The starting design is a 121-residue nanobody against a cytosolic protein from Tumebacillus, and it has no well-defined position on that target. All structures and binding effects here come from computation, not from measurement.

Target, possibly one domain of the full protein: MPRHIYNESYEECRSRFVTLVTDYCQYDLVVNYTSHFYGKALILHVQTKRFGVFDIHEVRDLQLLCDKLGIANLEDAQIVSDYLEDVMPTVYKTHEI

Starting nanobody: QVQLVESGGGLVQAGGSLRLSCAASGRIRKIRAAGWFRQAPGKEREFVAVVLWIDGDADYAHSVKGRFTISRDNAKNTVYLQMNSLKPEDTAVYYCAVDAKDIDGKSGVYWGQGTQVTVSS

Residues are numbered sequentially along each chain, not by an antibody scheme. Every mutation is in the nanobody and is made on the template, the best design so far.

Trial 1 makes I54→S in CDR2 of the starting design, where no contacts can be assigned. The predicted effect on binding is unfavorable. Serine is smaller and more polar than isoleucine, but the variant is still unplaced, so contacts offer no explanation.

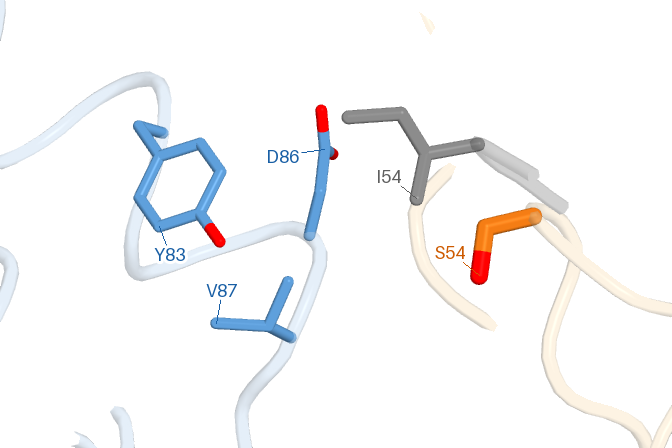
I54→S near target Y83, D86 and V87, with the old side chain in gray, the new one in orange and target residues in blue. Each close-up shows one of several predicted models, with close polar atoms joined by dashes; a bond that most other predictions lack is treated as absent in the text.

Trial 2 removes a negative charge next door with D55→S, again with no known partner. Engagement with the target likely fades. No reliable pose emerges to show why.

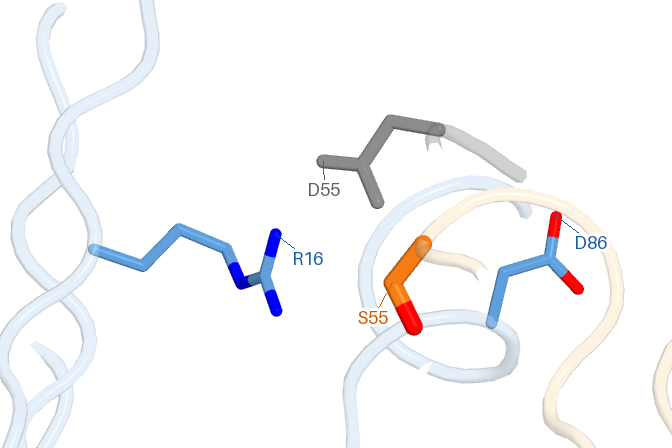
D55→S with target R16 and D86.

Trial 3 puts an acid in place of a small CDR1 residue of the unplaced template, A33→D. With it in the sequence, affinity is expected to be lower. The pose stays uncertain, as does the cause.

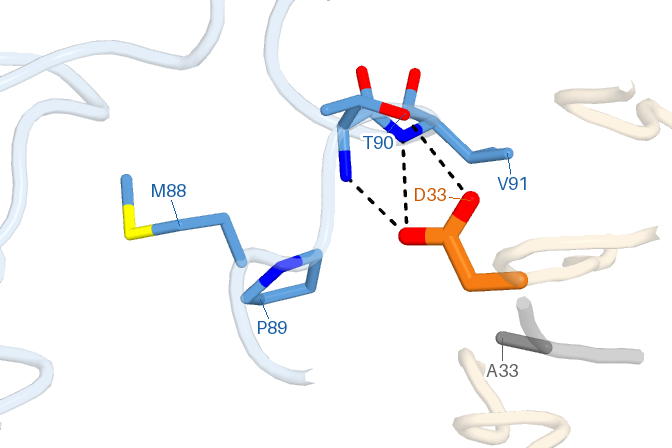
A33→D with target M88, P89, T90 and V91.

Trial 4 tries I54→Y, an aromatic ring for an isoleucine with no assigned contacts. The variant is predicted to be an improved binder and becomes the template. The nanobody now takes a definite position, with Y54 against target Y83, D86 and V87. A broad ring can probably cover this partly hydrophobic helical patch in a way that neither isoleucine nor serine can.

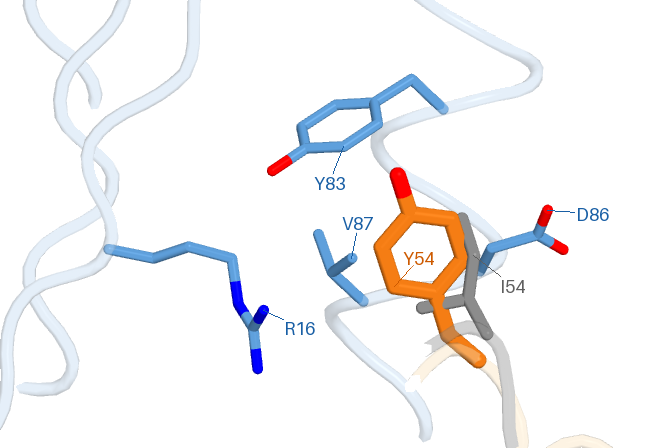
I54→Y with target R16, Y83, D86 and V87.

Trial 5 makes S107→I in CDR3, where the serine hydrogen-bonds to target R60. Binding is likely much tighter than the template's, and the mutation is carried forward. I107 rests against target I56, R60 and E85. Arginine and glutamate have nonpolar stems, so together with I56 they plausibly form a hydrophobic seat worth more than the lost hydrogen bond.

The neighbors shift too. Nanobody R32 gives up its salt bridge and packing with target E85, instead hydrogen-bonding to that residue's backbone and leaning on target I56. It also leaves the like charge of target R60, which nanobody K101 now approaches.

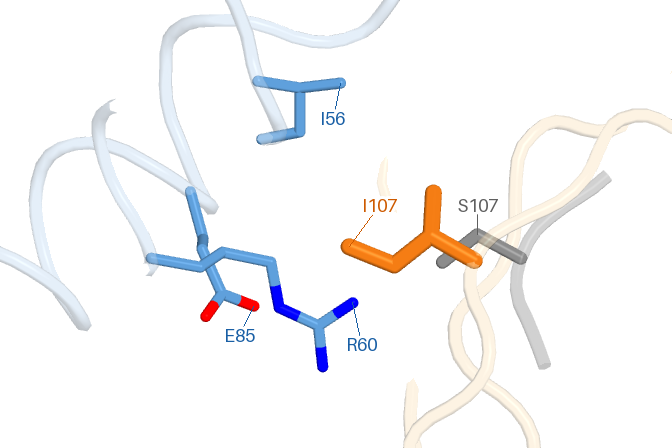
S107→I with target I56, R60 and E85.

Trial 6 combines D57→E and I107→T. In CDR2, D57 forms salt bridges with target R14 and K93, and both packs against and hydrogen-bonds to target Y92; I107 sits on target I56, R60 and E85. Carrying both mutations, the nanobody is predicted to attach far less firmly, and it loses its defined pose. The longer acid may misplace its charge, or threonine may offer too little nonpolar surface, but the trial cannot separate the two.

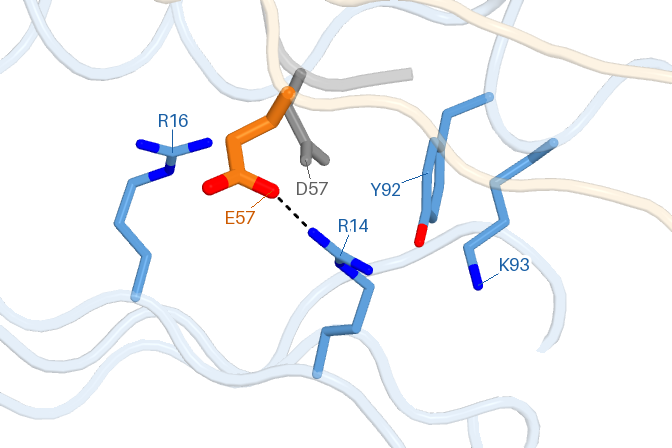
D57→E with target R14, R16, Y92 and K93.

Trial 7 makes I107→K alone, at the same seat of target I56, R60 and E85. The computed verdict on binding is strongly unfavorable. The variant cannot be placed reliably. Lysine could in principle pair with E85, but it probably brings a positive charge too near R60 while giving up branched hydrophobic packing.

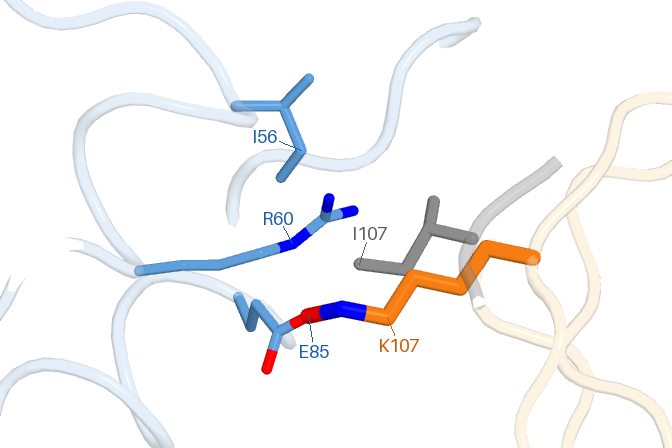
I107→K with target I56, R60 and E85.

Trial 8 pairs D59→G with I107→Y. D59, in CDR2, touches and hydrogen-bonds to target H95, while I107 occupies its seat beside target I56. Engagement likely fades sharply, and no clear pose remains. Glycine removes a side chain and adds flexibility, and tyrosine may be too bulky for the seat. Either could be responsible.

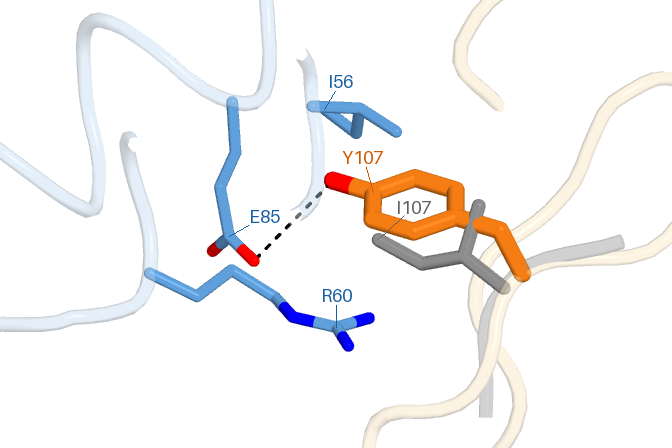
I107→Y with target I56, R60 and E85.

Trial 9 returns to D55→S, now in a template where D55 forms a salt bridge with target R16. Once serine is in place, predicted affinity is much lower. The nanobody no longer settles on the target, which suggests that this charge pair helps anchor CDR2.

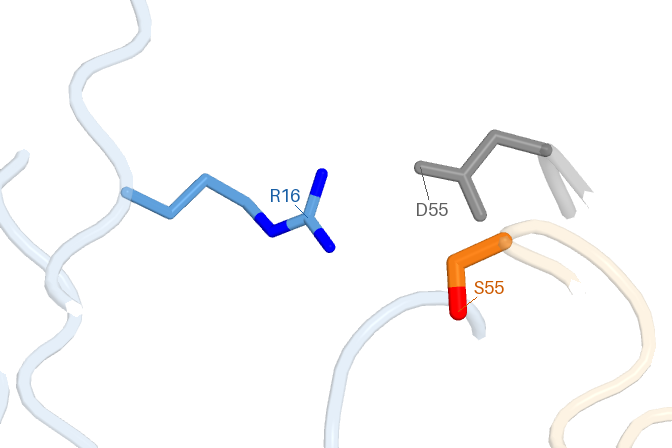
D55→S with target R16.

Trial 10 combines R32→L and D59→Q. R32, in CDR1, lies against target I56 and P89 and hydrogen-bonds to the backbone of target E85 and M88; D59 engages target H95. This variant is modelled as an improved binder and becomes the template. L32 keeps only the P89 contact, and Q59 lies against target R14 and Y92.

In CDR3, D99 gains a hydrogen bond to the backbone of target V91 and V109 packs against that same valine, while framework W111 loses touch with target I97. The gain may reflect a closer fit around the target's P89–Y92 stretch, though neither mutation can be credited alone.

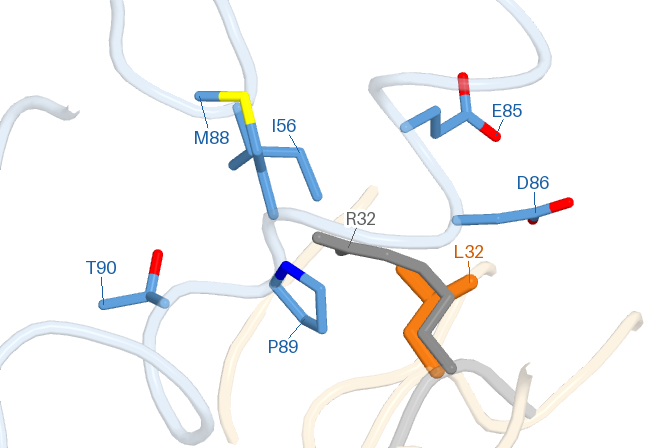
R32→L with target I56, E85, D86, M88, P89 and T90.

Trial 11 makes L32→S, replacing the leucine that rests on target P89. Binding is likely far looser than the template's. The pose becomes indeterminate. Both arginine and leucine reach the proline ring with their carbon chains, and serine is probably too short and polar to do the same.

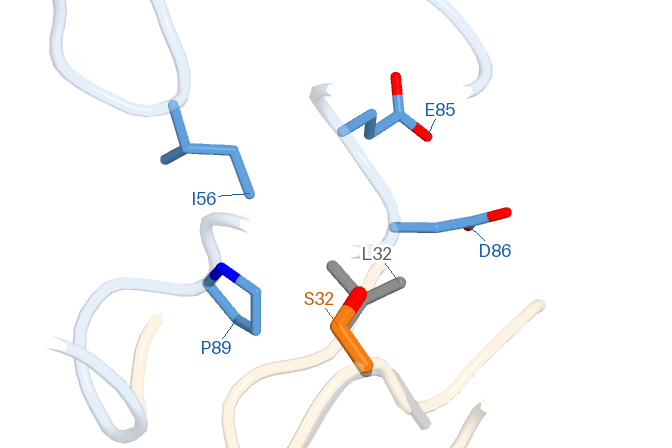
L32→S laid onto the earlier design's pose, with target I56, E85, D86 and P89.

Trial 12 makes D99→N in CDR3. The aspartate touches target P89 and V91 and hydrogen-bonds to the backbone of target T90 and V91. With asparagine, the nanobody is expected to hold on much less firmly, and it has no dependable pose. The two side chains are nearly the same size, so the cause is probably chemical: a carboxylate can accept hydrogen bonds from backbone NH groups through both oxygens, whereas the amide is uncharged and swaps one acceptor for a donor.

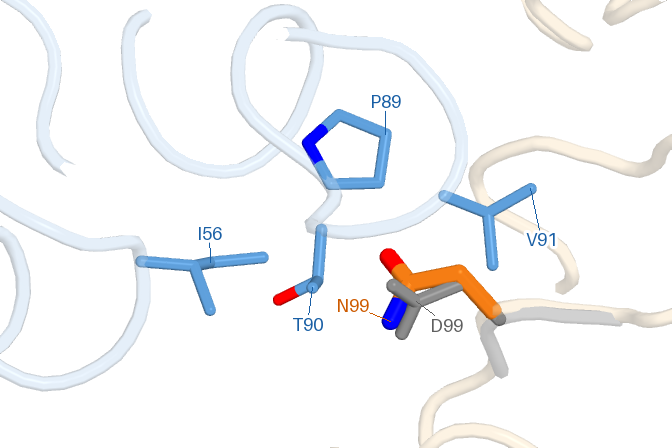
D99→N laid onto the earlier design's pose, with target I56, P89, T90 and V91.

Trial 13 makes A58→D in CDR2, where the alanine's backbone hydrogen-bonds to target R14. The predicted effect on binding is neutral, and the template keeps alanine. D58 only grazes R14 and forms no salt bridge, so the side chain here seems to contribute little.

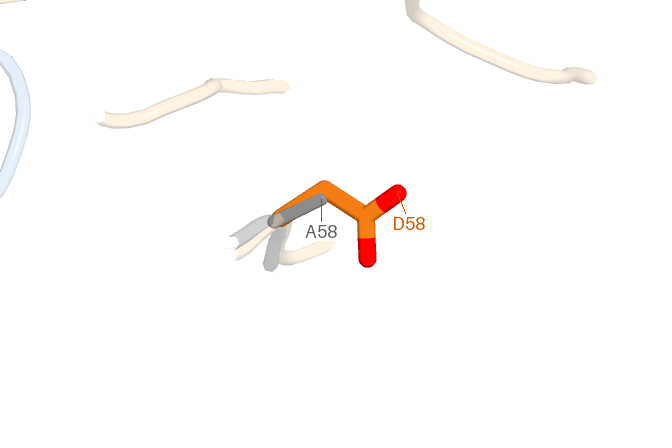
A58→D, with no target residue close enough to be drawn.

Trial 14 makes L52→Q in CDR2, at a leucine nestled against target V87, P89 and Y92. Engagement likely weakens a great deal. The variant finds no consistent position. Glutamine is similar in size, but burying its amide among these largely nonpolar residues is probably costly.

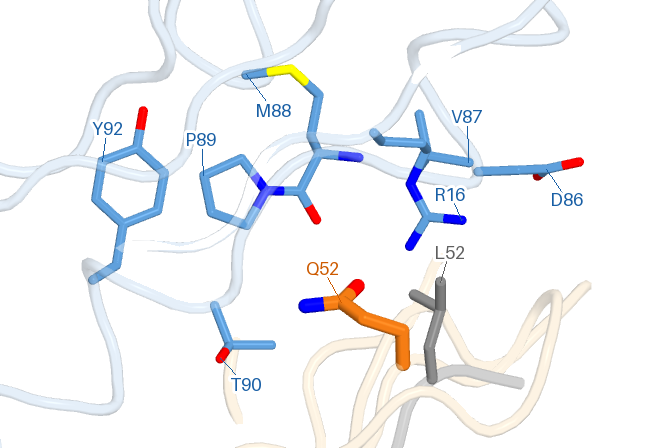
L52→Q with target R16, D86, V87, M88, P89, T90 and Y92.

Trial 15 combines L32→Y and Q59→D. L32 rests on target P89, and Q59 on target R14 and Y92. With both mutations, computed affinity is much lower. A pose survives, but Y32 lies against target E85 instead of P89, D59 has no lasting partner, and nanobody Y54 loses target Y83. The large ring may push the loops out of position, although the return to aspartate could also contribute.

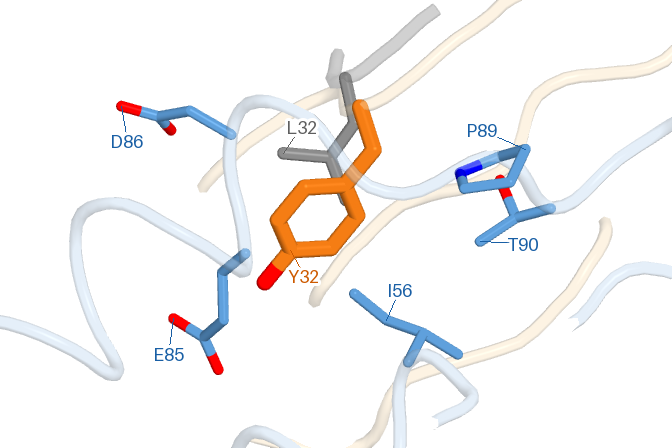
L32→Y with target I56, E85, D86, P89 and T90.

Trial 16 makes D55→H, at the salt bridge with target R16. The prediction is a severely impaired binder, with no settled pose. Histidine is polar but, like serine, lacks the negative charge that presumably holds the arginine.

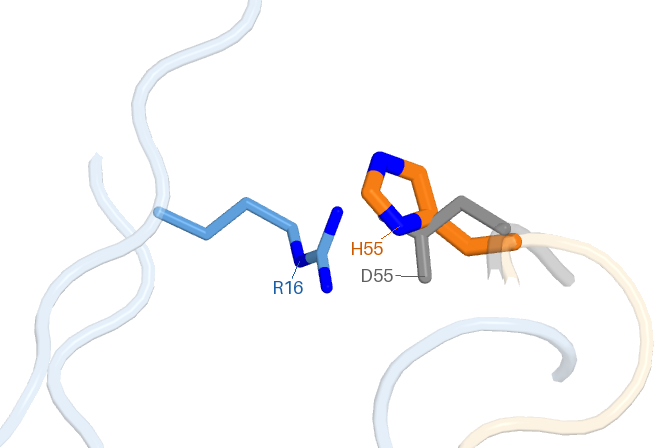
D55→H laid onto the earlier design's pose, with target R16.

Trial 17 combines D55→S and D99→S. D55 pairs with target R16, and D99 touches target P89 and V91 and bonds to the T90 and V91 backbone. Binding is likely far looser than the template's, and the pose dissolves. D55→S is already damaging alone, so this says little about serine at position 99.

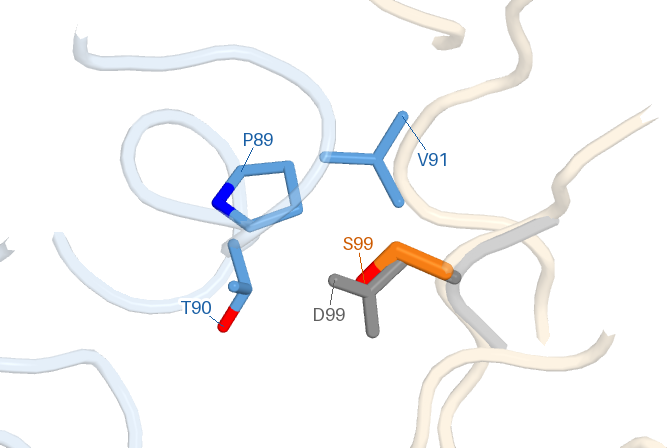
D99→S laid onto the earlier design's pose, with target P89, T90 and V91.

The best design overall comes from trial 10 and carries R32→L, I54→Y, D59→Q and S107→I. It has a well-defined modelled interface and is predicted to bind far better than the starting design.

Final nanobody: QVQLVESGGGLVQAGGSLRLSCAASGRIRKILAAGWFRQAPGKEREFVAVVLWYDGDAQYAHSVKGRFTISRDNAKNTVYLQMNSLKPEDTAVYYCAVDAKDIDGKIGVYWGQGTQVTVSS

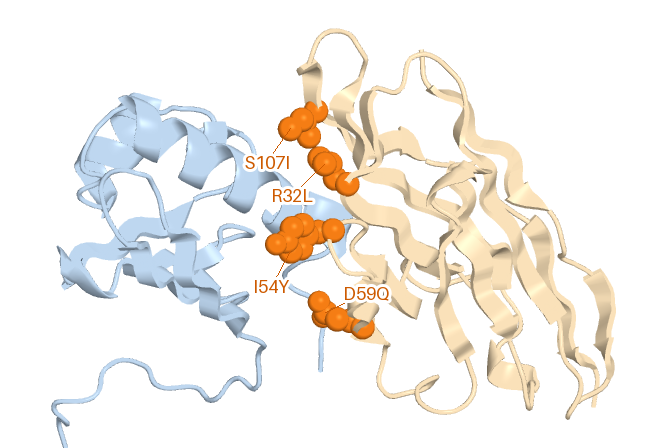
The whole final complex, with the target in pale blue, the nanobody in pale orange and side chains that differ from the start as orange spheres.

The predictions favor a binder that covers the target's Y83–Y92 stretch with nonpolar side chains. On the nanobody, that means an aromatic ring at 54 for target Y83, D86 and V87, leucine at 52 for target V87, P89 and Y92, and enough carbon at 32 to reach target P89. Nanobody A33, V50 and V109 extend this surface, and framework F37 and F47 meet target H95. At the neighboring seat of target I56, R60 and E85, a branched hydrophobe at 107 is preferred. Glutamine at 59 is favored only as tested, together with L32.

The predictions also favor well-placed acids: nanobody D55 for target R16, and D99 for the target's T90–V91 backbone. Nanobody D57 pairs with target R14 but is never mutated alone, and the salt bridges from K30 to target D86 and from K101 to target E85 are untested. Position 58 tolerates an acid without benefit. The changes to avoid are removing the charge at 55 or 99, putting serine at 32 or a polar amide at 52, and placing a positive charge at 107 beside target R60.